# Tracing a Minibinder's Interface with a Methylosinus Dioxygenase

A phenylalanine stood out on one loop of the target, touched by both the helix and the tail of the starting binder. That target was an Fe2OG dioxygenase domain-containing protein from Methylosinus, and its partner was a 67-residue minibinder.

Target sequence: MIAAATPAHVVIDGFLGAARAGELMQFALAHESEFSQSRFYTAEREARVDTSVRDSSHLLELGPLRAAFAASVDVVLARLARELNLCLPSETKKEIEMVRYGDGGFFKRHADAPPRPDGHDSVRALTLVYYFHALPKRFDGGALRLFSPDGFADIAPAYDRLVAFPSAAFHEVRPTRCASAFADGRFSINCWVRRAREGQSPSPSC

Starting binder: MKYTLLVAYYNLNADEMYIFQDEDGRYWAIEGEDNTVITPASDEDIKEAKFHVELIESGDFYYTGDD

This is the structural model for those sequences.
């Protein structure tokens, strides 16, 4: 259990360095037409596209950048698990996508895990968000707001910053404000680390 | 003593949590294992459980990550 007063998270600034952040930005620009509208699920497990709840777009096909990013995550994963008191397997399944928020883009309070246990073989345990954007920065807002029962913390989408937090933690993306060019938006690589559902794990306590 | 399931959810450790209330209004928890150990719910578990119930009942529970 994390401390009650502050939502659990870890920030690593300078995670990839400027050269690699620039490569991600160039990749996003080259693949603008391949971004599609982001989805979410209701408590009834129904998938939806509804910009009154979530207004962002995402790119799933990252080519060689996917494996490169996964490798960078692997370098810090043991530290992140320790600092967040998470039990993660030595080999992890990762979901990775690129996400963009444009002008007025946001995502209402949500979790990155379903509302209740449902017998699936695995669950998301750790969420990582890596921020990048055009330089100089062309947007305002877009903070990640993490919730606990007692309050919230805002984390700025700083260039070359990685933020990690428990996937079940409620969070939101505060509205982004920018001009209308694709390059003006707030970009991230989102990565979710999954683990086996409890009762199927060979190591039940951490 | 009878226990009524209040909510089941994933906690911040990605463990399955089951929160019950007994006939006297006390809260109890089963964490992780298939109902093998029941313990008094902590104040933090109760807060989290109530938060989940409120979000579900209001229709404001949104999530990502279903396949």
């Amino acid at each position: 259990m994390i401390a009650a007063a502050t939502p659990a998270h870890v920030v690593i600034d300078g995670f990839l360095g400027a050269a690699r952040a620039g490569e991600l930005m160039q990749f996003a620009l080259a693949h603008e037409s391949e971004f599609s509208q982001s989805r979410f699920y209701t408590a009834e497990r129904e998938a939806r596209v509804d910009t009154s709840v979530r207004d962002s777009s995402h790119l799933l096909e990252l080519g060689p950048l996917r494996a490169a990013f996964a490798a960078s995550v692997d370098v810090v994963l043991a530290r992140l698990a320790r600092e967040l008191n998470l039990c993660l397997p030595s080999e992890t399944k990762k979901e990775i996508e690129m996400v963009r928020y444009g002008d007025g883009g946001f995502f209402k309070r949500h979790a990155d895990a379903p509302p209740r246990p449902d017998g699936h073989d695995s669950v998301r345990a750790l969420t990582l968000v890596y921020y990048f954007h055009a330089l100089p920065k062309r947007f305002d807002g877009g903070a990640l707001r993490l919730f606990s029962p007692d309050g919230f913390a805002d984390i700025a989408p700083a260039y070359d910053r990685l933020v990690a937090f428990p996937s079940a933690a409620f969070h939101e993306v505060r509205p982004t404000r920018c001009a209308s060019a694709f390059a003006d938006g707030r970009f991230s690589i989102n990565c979710w680390v999954r683990r086996a559902r409890e009762g199927q794990s060979p190591s039940p306590s951490c | 003593m009878k226990y009524t399931l209040l909510v089941a959810y994933y906690n911040l450790n990605a463990d399955e949590m089951y929160i019950f209330q007994d006939e006297d209004g006390r809260y109890w928890a089963i964490e992780g294992e298939d109902n093998t150990v029941i313990t008094p719910a902590s104040d933090e578990d109760i807060k989290e459980a109530k938060f989940h119930v409120e979000l579900i009942e209001s229709g404001d529970f949104y999530y990502t990550g279903d396949d």

The phenylalanine was target F170. Around it, the binder's strands met target P117 and A125, while its tail ran between target Y41 and A111. All structures and outcomes here were computed and would need experimental confirmation. Each round began from the baseline, the best design so far, and was judged against it.

## Round 1: D15->G, E44->W, E48->L

Under these substitutions, predicted affinity moved downward. In the binder's second strand, G15 gave up a salt bridge to target R195. On the helix, W44 reached target A4 and P149, while L48 found no lasting partner. The pose shifted, taking binder Y10 off target P114, R116 and P117, which may have outweighed the gains.

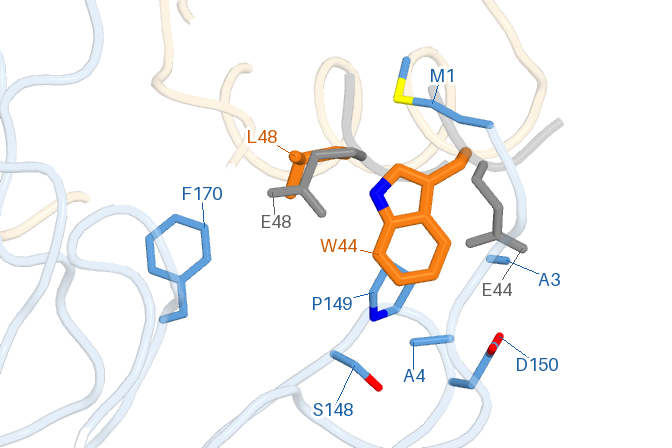
E44->W and E48->L near target A4 and P149, with old side chains gray, new ones orange and target residues blue. Each close-up shows one of several predicted models, with close polar atoms joined by dashes; a bond that most other predictions lack is treated as absent in the text.

## Round 2: Y18->L, E48->R, Y62->H

These substitutions in the binder left predicted binding about as it was. In the tail, H62 lost target K108 but kept F40, V53 and the backbone hydrogen bond to A111. Binder R48 settled against target P149, and L18 surrendered only a glancing contact with target P117.

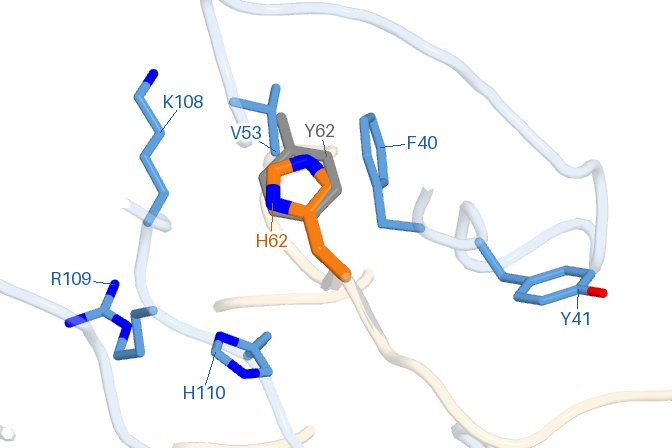
Y62->H beside target F40, V53 and K108.

## Round 3: L12->A, G32->D, H52->Y

This trio gave a worse predicted binder. Between the binder's strands, A12 kept target P166 but lost A168 and A169, suggesting that alanine was too small for this nonpolar patch. Binder Y52 met target F170 as histidine had, and D32 made no stable contact.

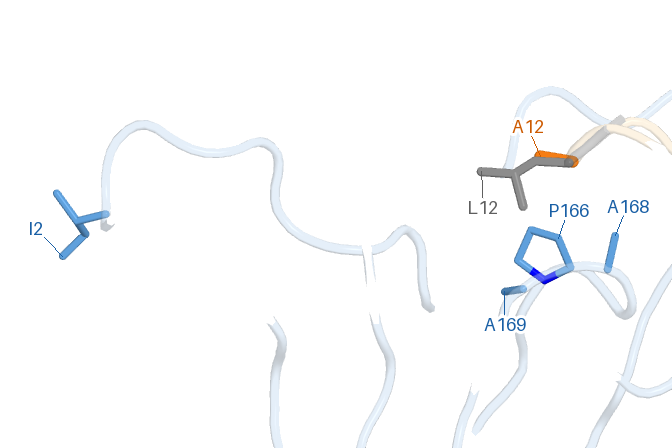
L12->A beside target P166, A168 and A169.

## Round 4: E44->Y, Y63->W, D66->P

Checked in silico, this set looked like an upgrade, and it became the baseline. Binder W63 kept the backbone bond to target Y41, laid its larger ring among Y41, R45 and A113 through P115, and added a hydrogen bond to the T42 backbone. Binder P66 stayed against target Y41 but lost aspartate's hydrogen bond to it and the R45 salt bridge. Binder Y44 gained target P149. No substitution could claim the gain alone.

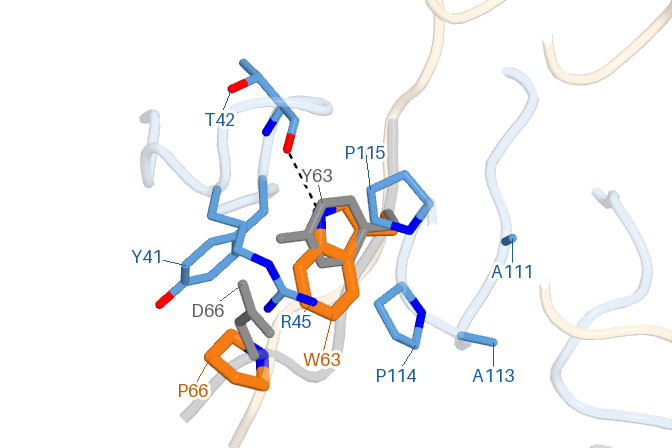
Y63->W and D66->P among target Y41, T42, R45 and P114.

## Round 5: N13->R, D34->H, F51->M

I called this combination a predicted winner, and it was carried forward. In a binder loop, H34 gained packing against target E198, while R13 preserved the backbone bond to target R195. On the helix, M51 kept target F170 but released R109. These small changes did not clearly explain the improvement.

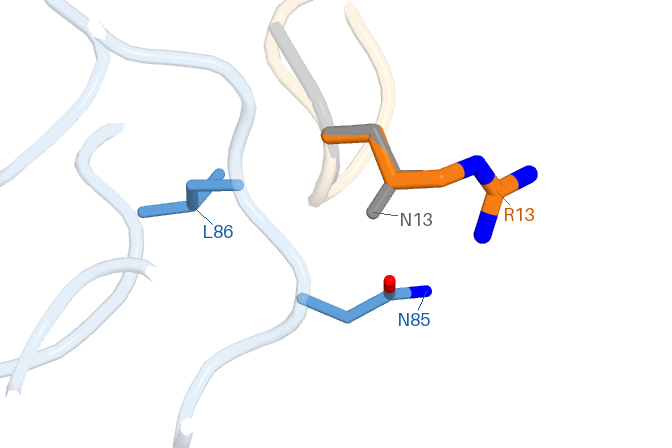
N13->R near target N85 and L86.

## Round 6: F20->Y, D60->E, Y62->I

With these substitutions, the modelled interaction was essentially undisturbed, and the baseline stood. Binder I62 traded target V53 for K108, R109 and H110, keeping F40 and the A111 backbone bond, so a ring seemed optional there. Binder Y20 and E60 had no steady partners on the target.

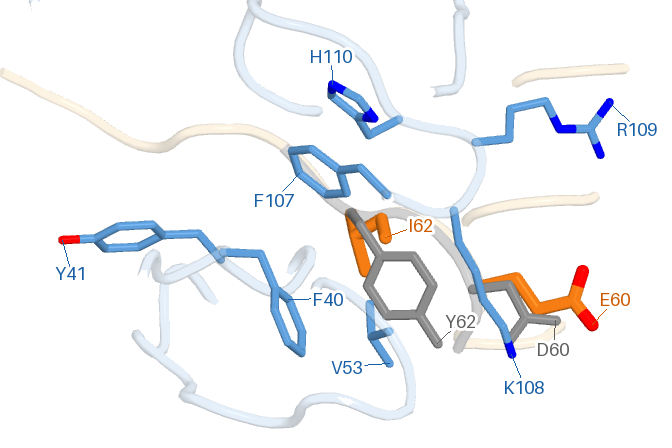
Y62->I and D60->E near target F40, K108, R109 and H110.

## Round 7: E16->A, L55->I, I56->Q

Under this set, predicted affinity moved upward, giving a new baseline. In the second strand, A16 kept target P117 but lost the R197 salt bridge, and nearby binder Y18 came to rest on P117 too. On the helix, I55 added target R109 to F170, while Q56 only grazed target P115. Added packing may have compensated for the lost polar contacts.

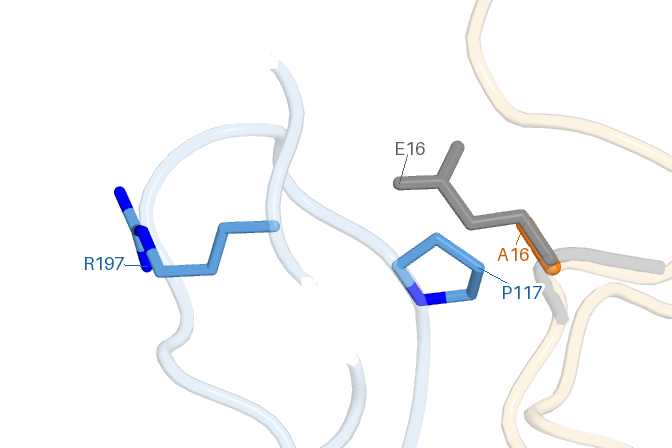
E16->A beside target P117 and R197.

## Round 8: R13->L, V37->I, D67->Y

These substitutions in the binder weakened predicted binding. At the tail's end, Y67 met target H120 but exchanged the R194 salt bridge for a backbone hydrogen bond. Binder L13 engaged target N85 and R195, and I37 stayed out of contact. Packing lost elsewhere, including binder A8 on target P117 and binder F61 on target A43, may have contributed.

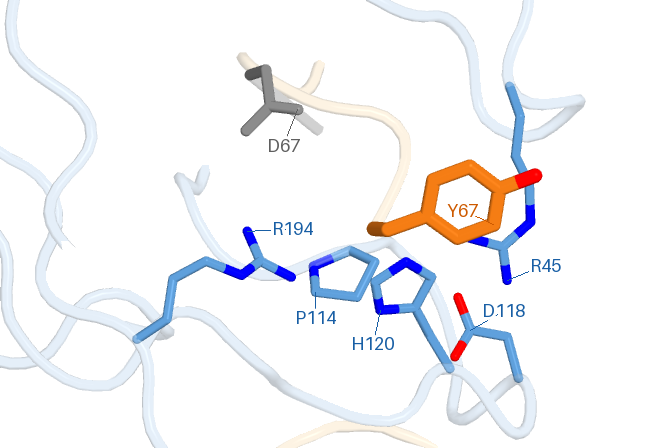
D67->Y near target H120 and R194, with the old binder laid onto the new pose.

## Round 9: D15->E, K47->Q, Y62->V

This trio brought no real change in predicted binding. Binder E15 formed a salt bridge with target R195, while Q47 lost one with target D150, possibly an even trade. Binder V62, though small, retained target F40, V53 and the A111 backbone bond.

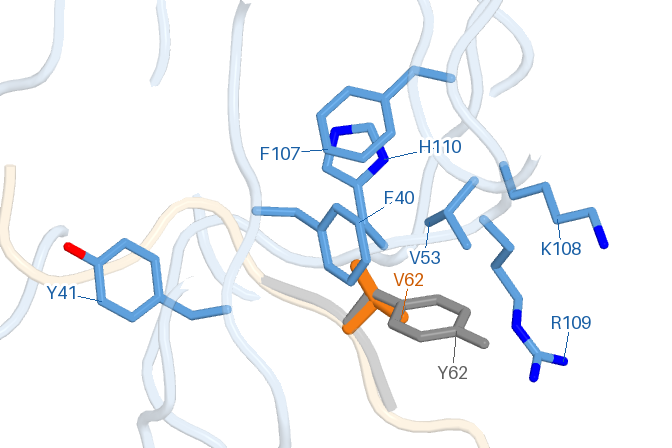
Y62->V among target F40, V53, F107 and H110.

## Round 10: A14->L, H34->K, W63->V

Checked in silico, this set looked like a large downgrade. Binder V63 merely brushed the site tryptophan had filled, losing its packing and its hydrogen bonds to target Y41 and T42. Binder L14 added target V123, while Y10 lost target V123 and P114, and K34 held nothing. The emptied tryptophan site was a likely cause, though not an isolated one.

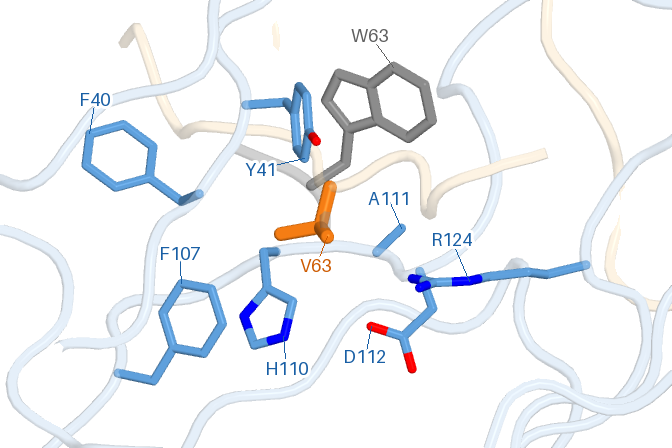
W63->V near target F40, Y41 and A111.

## Round 11: Y18->V, F61->M, P66->M

I called this combination a predicted loser. In the tail, M61 kept target F170 but lost A43, P114 and P115, suggesting that a flexible chain bridged these loops less well than a ring. Binder V18 fell short of target P117, and the pose shifted. Binder M66 added target R45 and P114 but lost the R194 backbone bond.

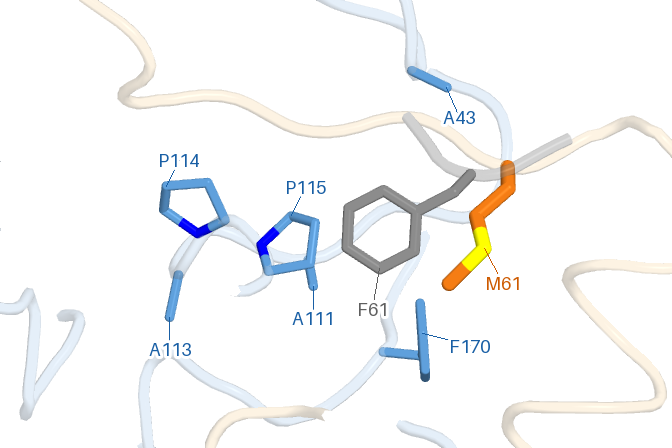
F61->M near target A43, P114, P115 and F170.

## Round 12: L12->Y, F61->L, P66->V

Due to these substitutions, the modelled interaction was undermined. Binder Y12 and V66 kept their predecessors' contacts, whereas L61 lost target P114 and the backbone bond to A43. That again pointed toward phenylalanine at binder position 61, although binder A14 also let go of target R195.

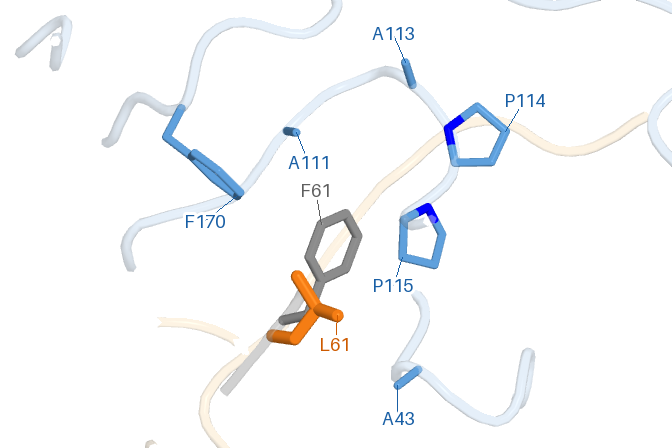
F61->L near target A43, P114, P115 and F170.

## Round 13: D15->Y, H52->T, Q56->H

Under this set, predicted affinity hardly moved. Binder Y15 lay against target R195 and E198, and H56 hydrogen-bonded to the target P115 backbone, but T52 largely withdrew from target F170. The gains and the loss may have cancelled.

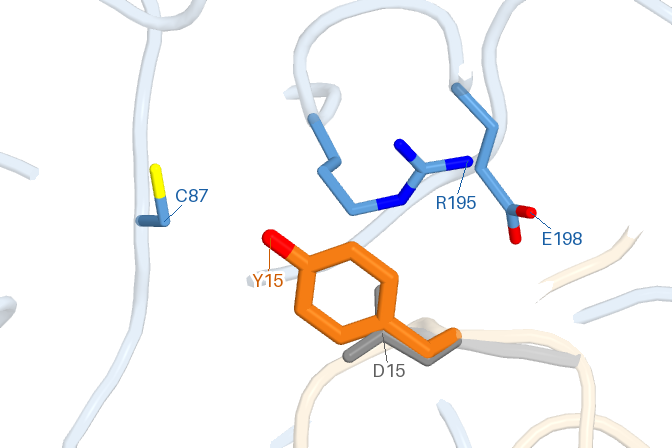
D15->Y beside target R195 and E198.

## Round 14: Y10->Q, A16->S, K47->Y

These substitutions in the binder greatly weakened predicted binding. In the first strand, Y10 had spanned target P114, R116, P117 and V123, whereas Q10 met A113 and the R124 backbone. Binder S16 kept target P117, and Y47 lost the bridge to target D150. Since round 9 had tolerated losing that bridge, the missing ring at position 10 seemed the stronger explanation.

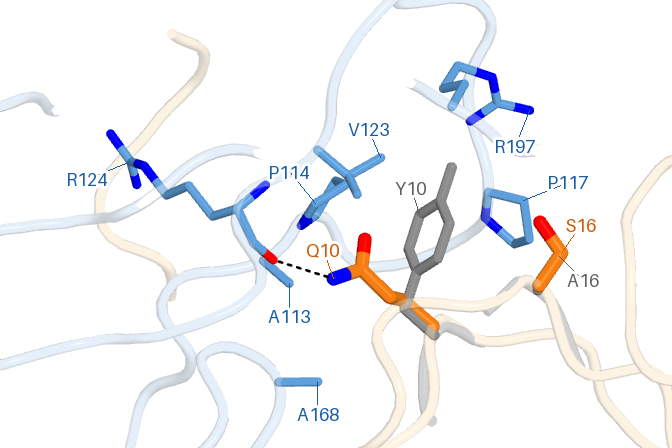
Y10->Q and A16->S near target P114, P117, V123 and R124.

## Round 15: Y44->Q, M51->F, D67->F

This trio gave a worse predicted binder. On the helix, Q44 lost target P149, and F51 left target F170 for F147 and S148. Binder F67 abandoned target R194 for the patch around Y41, R45 and P114. It may have disturbed the rest of the tail, since binder F61 lost its hold on target A43.

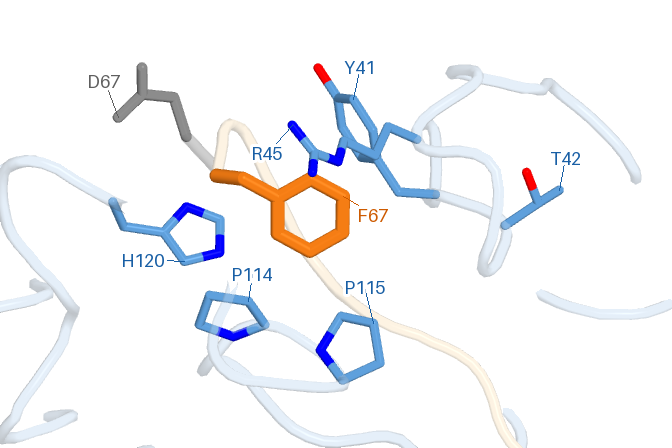
D67->F near target Y41, R45 and P114, with the old binder laid onto the new pose.

## Round 16: Y62->L, W63->Y, P66->D

Checked in silico, this set looked like a downgrade. Binder L62 kept tyrosine's contacts, but Y63 lacked the hydrogen bond to target T42, and D66 regained the bridge to target R45 while losing R194. Binder G65 also lost its bond to target R124. This partial reversal of round 4 suggested that W63, P66 or both had mattered.

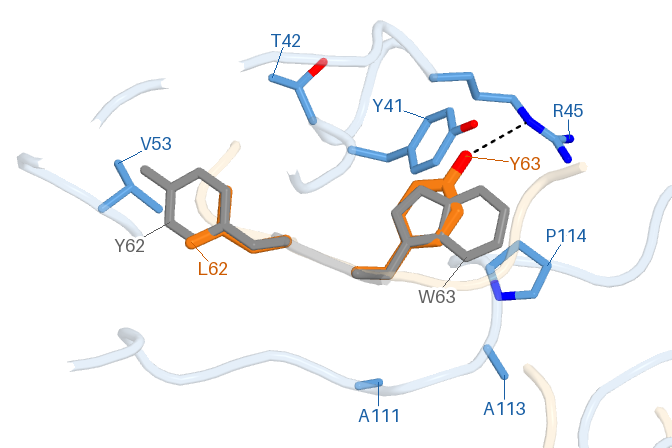
W63->Y and Y62->L near target Y41, T42 and V53.

## Round 17: D15->L, E48->D, Y62->R

I called this combination a loser for predicted binding. Binder R62 hydrogen-bonded to the target R109 backbone but left V53, bringing positive charge into an already basic stretch. Binder L15 and D48 gained target E198 and P149, respectively. The tail lost its backbone bond to target A43 and its bridge to R194, which may have cost more.

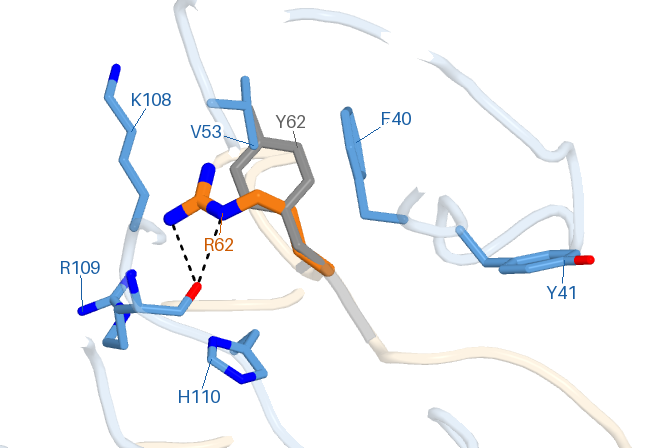
Y62->R near target V53, K108 and R109.

## Round 18: E33->Q, Y44->A, D67->Q

With these substitutions, the modelled interaction was essentially undisturbed. In a binder loop, Q33 traded the bridge to target R195 for a hydrogen bond to the G119 backbone. Binder A44 lost target P149, and Q67 lost the bridge to target R194, so those contacts appeared dispensable or replaceable.

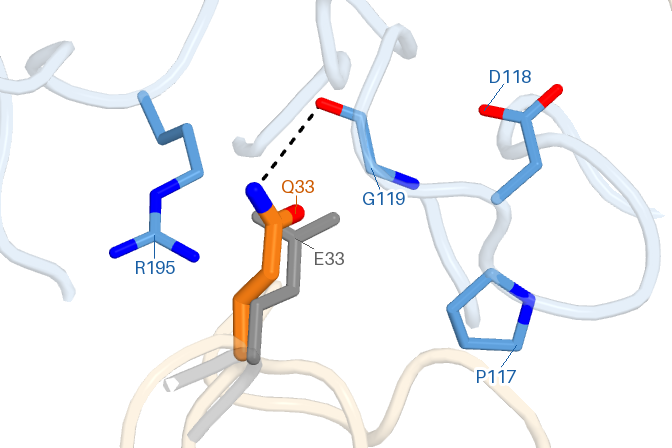
E33->Q near target G119 and R195.

## What this target wanted

The best design came from round 7 and carried the substitutions of rounds 4, 5 and 7. It was predicted to bind far better than the start.

Final binder: MKYTLLVAYYNLRADAMYIFQDEDGRYWAIEGEHNTVITPASDYDIKEAKMHVEIQESGDFYWTGPD

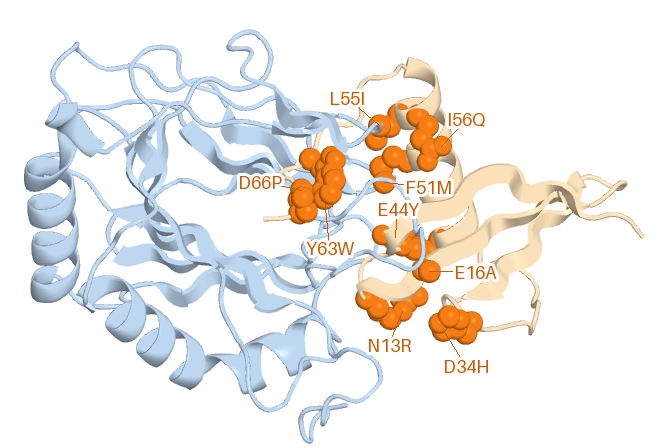
The final complex, with the target pale blue, the binder pale orange and side chains changed from the start as orange spheres.

The predictions favored aromatic side chains around the target's proline-rich loop: binder Y10 against target P114 and P117, binder F61 bridging target A43, P115 and F170, and binder W63 between target Y41 and P114. Every set that replaced one of these fared worse, most sharply those with glutamine at 10 or valine at 63, though other substitutions always came along.

They also favored a tail hydrogen-bonded through its backbone to target Y41 and A111, with proline at binder position 66. Leucine at 12 suited the nonpolar patch at target P166, and binder M51, H52 and I55 covered target F170. Binder position 62 accepted histidine, isoleucine or valine, and individual salt bridges were often expendable.

The changes to avoid, by these predictions, were shrinking the aromatic anchors, ending the tail with a bulky ring, and gaining peripheral contacts at the expense of those the anchors already made.